Client: My target is a helix-turn-helix domain protein from Streptomyces: MPARLLSIPAVAAVLDVDRRTVYRFVAAGDLPVVDLRTGTGRSRIRVPAACLDEFISSRAVIASRPRR

The starting design is a 93-residue minibinder: MSKEELLRKLEELAEEVKRTKSDREFKRTVERIIDYADGLYDLVENKSEGLADDVFYLIVMLFAVKNKKGPISEESKREVVSYVNRLIRLFTQ

Where do they meet?

Consultant: The binder's second and third helices cover a target helix carrying Arg19, Arg20, Tyr23, Arg24, Val26 and Ala27, along with a target loop running from Arg42 to Arg46. The site is a hydrophobic patch bordered by arginines. All the structures and outcomes here come from comparing computed predictions, and none is measured.

Client: Is the E45M mutant a stronger binder than the starting design?

Consultant: No, it is predicted to be equivalent. Binder Glu45, on the second helix, forms a salt bridge with target Arg19, which methionine only grazes. That bridge seems dispensable, perhaps because binder Asp38 and Asp42 also pair with the same arginine. The starting design remains the current lead.

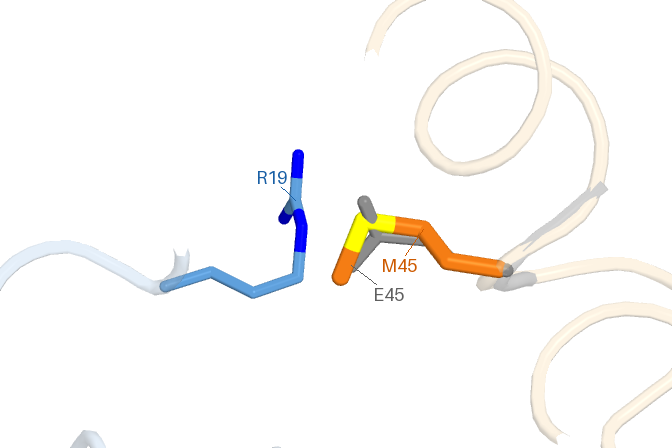
E45M is shown beside target Arg19, with the old side chain gray, the new one orange and target residues blue. These views use one predicted model apiece and draw its polar contacts as dashes; some don't hold up in repeat predictions, and the text doesn't count them.

Client: Which way does E45I shift affinity?

Consultant: Neither way; predicted affinity is about unchanged. Isoleucine gives up the bridge to target Arg19 and rests against target Pro9 instead. The position appears to tolerate both charged and hydrophobic side chains, and the current lead keeps Glu45.

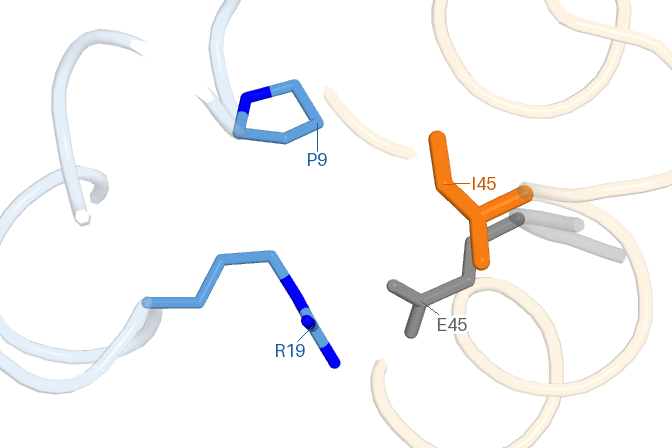
E45I is shown with target Pro9 and Arg19.

Client: What happens to binding in the F63L mutant?

Consultant: It is predicted to go up. On the binder's third helix, leucine lies against target Tyr23, Arg24 and Ala27, just as phenylalanine does. Elsewhere, binder Glu31 gains a salt bridge to target Arg24, and binder Asp38 settles against target Arg20. The smaller side chain may let the neighboring surfaces fit more closely. This mutant becomes the current lead.

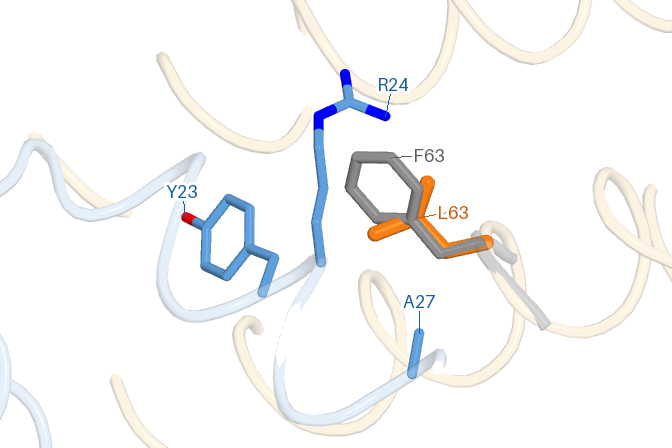
F63L is shown with target Tyr23, Arg24 and Ala27.

Client: Does F56Q favor binding or disfavor it?

Consultant: It strongly disfavors it in the predictions. Binder Phe56, on the third helix, nestles among target Ile8, Tyr23, Val26 and Ile45. With glutamine, no reliable bound arrangement emerges. A polar amide is presumably a poor substitute for an aromatic ring on this hydrophobic patch, so Phe56 stays.

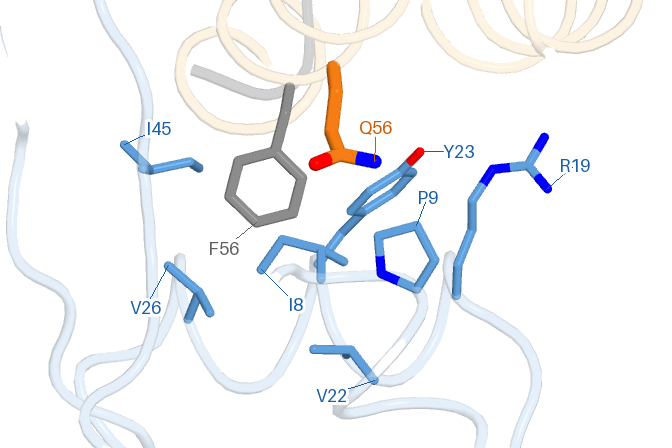
F56Q is shown with target residues including Ile8, Tyr23, Val26 and Ile45.

Client: Does V60S reduce binding?

Consultant: Yes, it reduces predicted binding. Binder Val60, one helical turn beyond Phe56, sits against target Val26 and Ala27, while serine only brushes them and Tyr23. Binder Glu31 also loses its bridge to target Arg24, and binder Asp38 its packing against target Tyr23. Serine is probably too small and polar for this spot, and Val60 is kept.

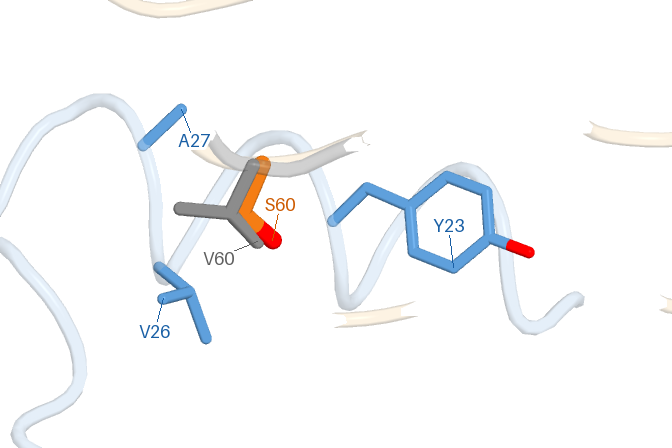
V60S is shown with target Tyr23, Val26 and Ala27.

Client: Does D42S/D53L/A64S bring stronger binding than the current lead has?

Consultant: No, modelled binding weakens sharply. In the current lead, Asp42 pairs with target Arg19 and Ala64 skims target Ala27. Binder Asp53 lies along target Ser43, Arg44 and Ile45, hydrogen-bonding to the Ile45 backbone and pairing with Arg46. The mutant cannot be placed with confidence and is dropped. Leucine cannot make those polar bonds to the loop, a plausible cause, but the three replacements are not separated here.

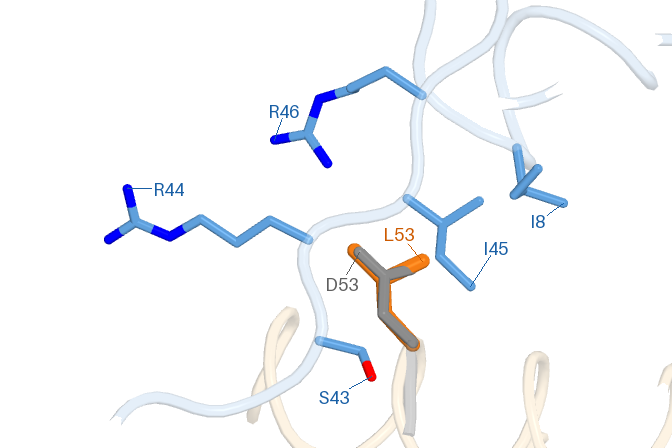
D53L is shown with target Ile8, Ser43, Arg44, Ile45 and Arg46.

Client: Is I59M a stronger binder than the current lead?

Consultant: No, it is predicted to be weaker. Both side chains reach target Tyr23 from the third helix. With methionine, binder Ile34 also meets that ring, but binder Asp38 loses its hydrogen bond and packing there, and binder Glu31 its bridge to target Arg24. The branched isoleucine may support the surrounding contacts better, and it stays.

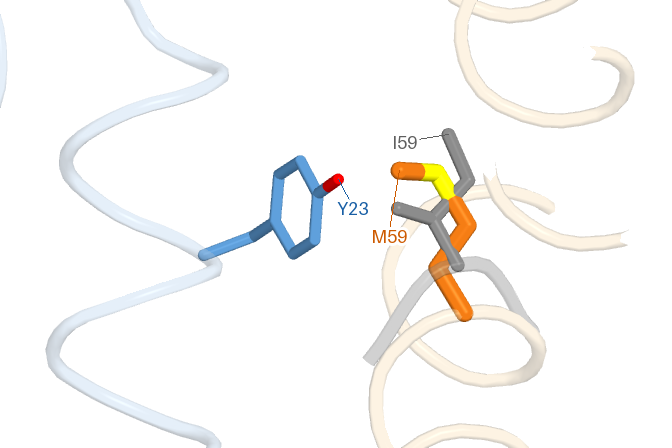
I59M is shown with target Tyr23.

Client: In which direction does D38Y/Y41L/I59F move affinity?

Consultant: Downward; affinity is expected to drop. Binder Asp38 forms salt bridges with target Arg19 and Arg20 and a hydrogen bond with Tyr23, whereas tyrosine simply leans on target Tyr23 and Arg24. Binder position 41 switches from target Arg19 to Tyr23, and binder Phe59 only grazes target Tyr23 and Ala27. The whole binder shifts, gaining some packing on the target loop but losing the bridges from its Glu31, Asp42 and Glu45. Lost charge pairing may explain the drop, though no single replacement can be blamed. None is kept.

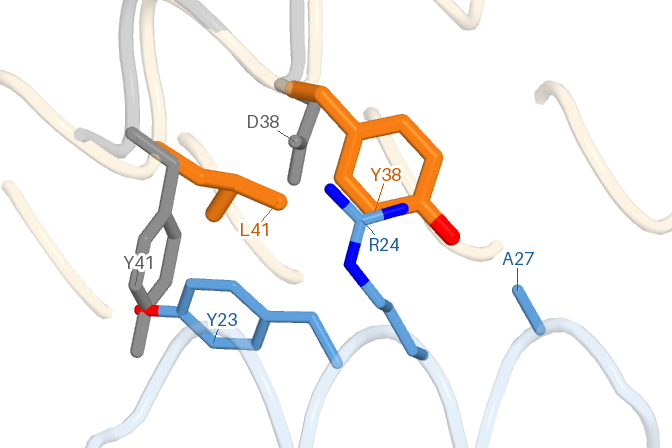
D38Y and Y41L are shown with target Tyr23, Arg24 and Ala27, the old binder laid onto the new pose.

Client: What does Y57L do to binding?

Consultant: Predicted binding goes up by a large margin. Binder Tyr57, on the third helix, has no consistent contact with the target, and leucine only lightly touches target Asp35, Ser43 and Ile45. Those contacts don't explain so large a gain. The current lead now carries Y57L/F63L.

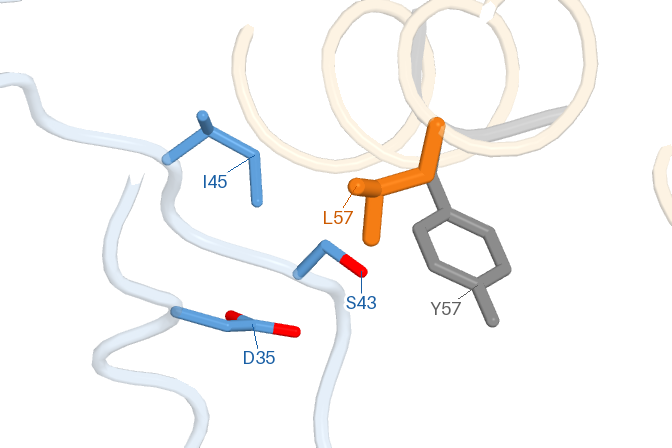
Y57L is shown with target Asp35, Ser43 and Ile45.

Client: Is D38S/D53R/L63Y favorable or unfavorable for binding?

Consultant: Highly unfavorable, as modelled. In the current lead, Asp38 engages target Arg19, Arg20 and Tyr23, Asp53 holds the target loop, and Leu63 covers target Tyr23, Arg24 and Ala27. The mutant yields no trustworthy complex and is set aside. Removing two acids and adding an arginine probably suits this positive surface badly, although the individual effects are unresolved.

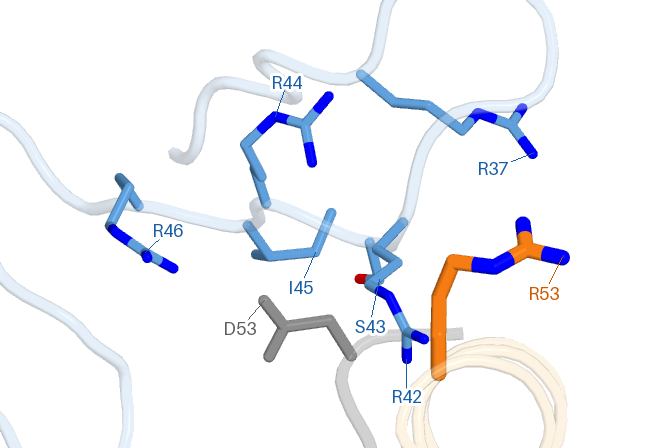
D53R is shown with target Arg37 and Arg42 through Arg46.

Client: Does A64K weaken binding?

Consultant: No, predicted binding holds about level. Binder Ala64, on the third helix, hardly reaches target Ala27, while the longer lysine lies against it. The added contact brings no clear benefit, so the current lead is unchanged.

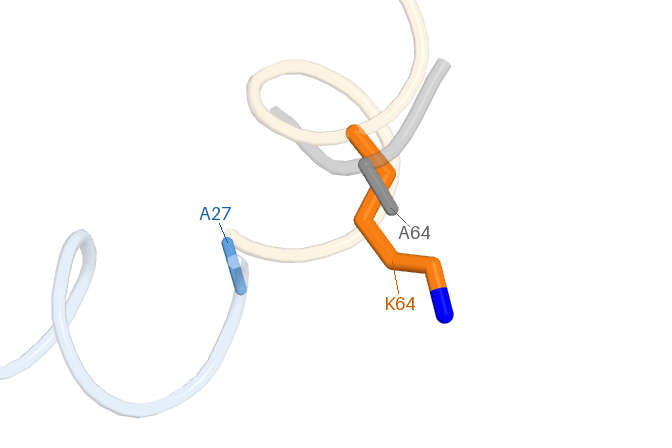
A64K is shown with target Ala27.

Client: Does E49D/V60N/L90F produce stronger binding?

Consultant: No, computed binding weakens greatly. Shortening binder Glu49 to aspartate trades a salt bridge with target Arg46 for a glancing contact with Arg42. Binder Asn60 still meets target Val26 and hydrogen-bonds to the Ala27 backbone, but binder Leu63 loses its packing against target Arg24. Position 90, on the binder's fourth helix, just skims target Arg42 either way. The lost bridge and a polar group on the hydrophobic patch could both contribute. The mutant is dropped.

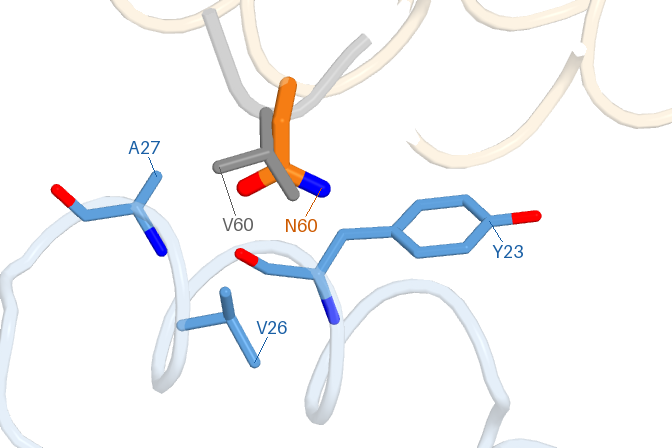
V60N is shown with target Tyr23, Val26 and Ala27.

Client: Is the D54L mutant stronger than the current lead?

Consultant: No, it is predicted to be far weaker. Binder Asp54, on the third helix, forms a salt bridge with target Arg42 and hydrogen-bonds to the side chain and backbone of target Ser43. Leucine merely rests against that serine, and binder Leu51 loses contact with target Arg42. The carboxylate appears to anchor the loop, and Asp54 stays.

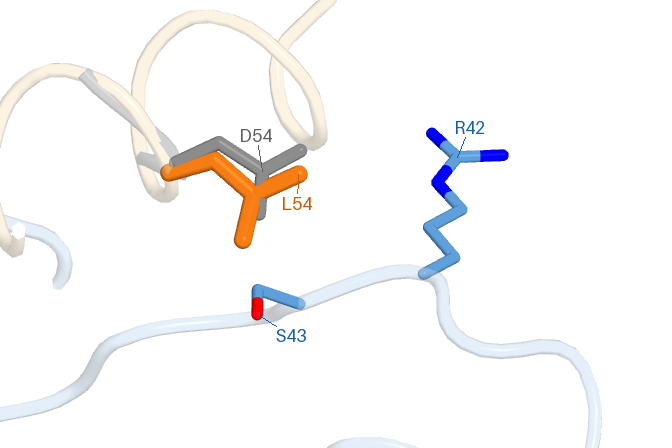
D54L is shown with target Arg42 and Ser43.

Client: Which way does affinity move with Y41D?

Consultant: Downward, according to the prediction. Binder Tyr41, on the second helix, lies against target Arg19. Aspartate keeps that contact and adds a salt bridge, and binder Glu45, Ala52 and Phe56 gain contacts with the same arginine. However, binder Asp38 and Asp42 lose their bridges to it, and Asp38 its packing against target Tyr23. The new acid seems to compete with existing ones, so Tyr41 is retained.

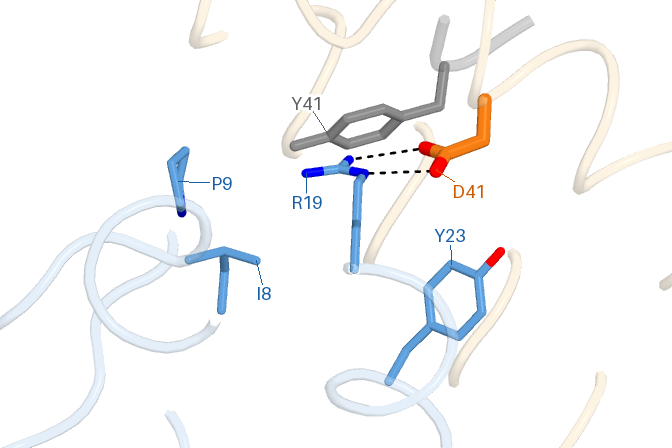
Y41D is shown with target Ile8, Pro9, Arg19 and Tyr23.

Client: What happens to binding with D53V?

Consultant: It is expected to fall steeply. Binder Asp53, on the third helix, fits along target Ser43, Arg44 and Ile45 and hydrogen-bonds to the Ile45 backbone. With valine, whose side chain cannot hydrogen-bond, there is no dependable bound structure. Replacing this aspartate is thus damaging by itself, which suggests it also matters in the triple mutants containing D53L and D53R. Asp53 stays.

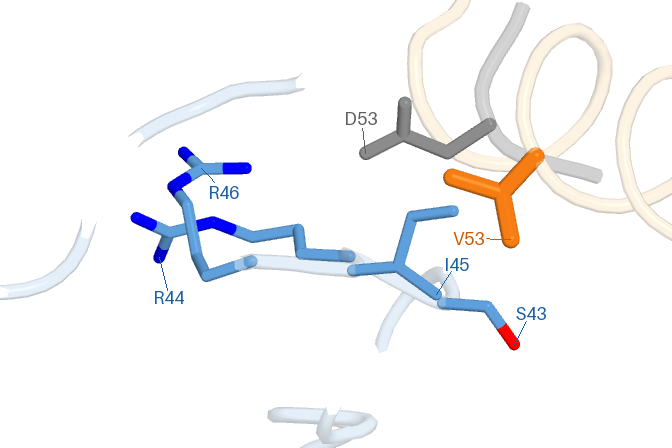
D53V is shown with target Ser43, Arg44, Ile45 and Arg46.

Client: Does D42G/L62I/A64K favor binding or disfavor it?

Consultant: It favors it in the predictions. Binder Gly42 gives up the salt bridge to target Arg19, binder position 62 has no lasting target contact before or after, and binder Lys64 rests on target Ala27. Binder Phe56 also gains contact with target Val33. Since A64K alone is about neutral, the gain probably involves the other replacements or the combination, but the contacts don't settle which. All three join the current lead.

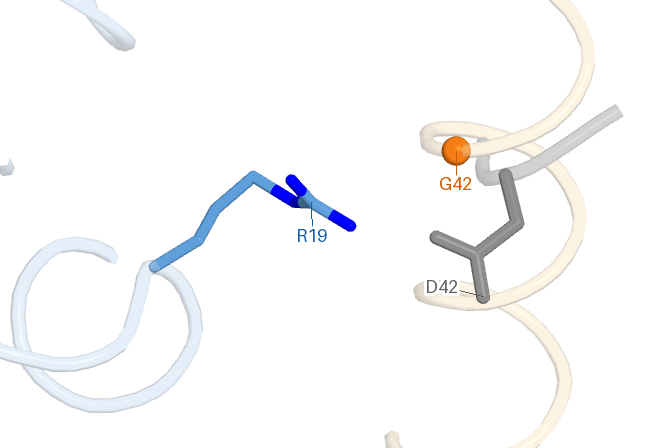
D42G is shown with target Arg19.

Client: Which design is best overall?

Consultant: The one carrying D42G/Y57L/L62I/F63L/A64K. It has a confidently modelled interface and is predicted to bind far better than the start. Its sequence is: MSKEELLRKLEELAEEVKRTKSDREFKRTVERIIDYADGLYGLVENKSEGLADDVFLLIVMILKVKNKKGPISEESKREVVSYVNRLIRLFTQ

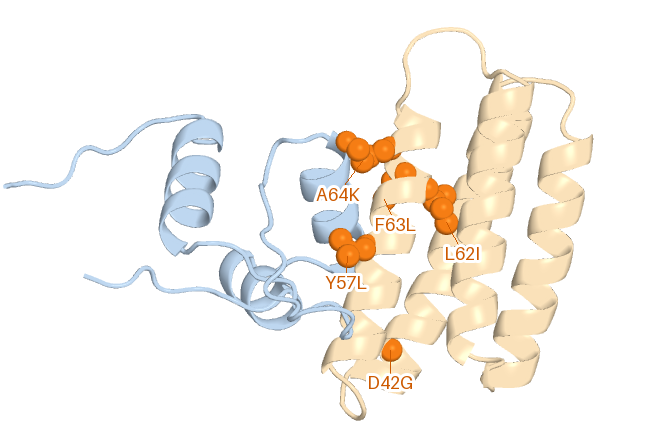
The final complex is shown with the target pale blue, the binder pale orange and side chains that differ from the start as orange spheres.

Client: What does this target want from a binder?

Consultant: The predictions favor a hydrophobic center flanked by well-placed acids. On the binder's third helix, that means aromatic Phe56 with branched Ile59 and Val60, covering the patch around target Tyr23, Val26, Ala27 and Ile45. Leucine is preferred to the original aromatic rings at binder positions 57 and 63.

For the target loop, they favor aspartates at binder positions 53 and 54, which hydrogen-bond to its backbone, with Asp54 also pairing with target Arg42. On the binder's second helix, they favor Tyr41 against target Arg19 and probably Asp38 beside target Arg19, Arg20 and Tyr23, although Asp38 is only ever replaced in combination. Binder positions 45 and 64 are more tolerant, and the acid at 42 can go, at least alongside L62I/A64K.

The predictions argue against polar side chains at binder positions 56 and 60, methionine at 59, hydrophobic replacements at 53 or 54, and an extra acid at 41, where target Arg19 already has acidic partners.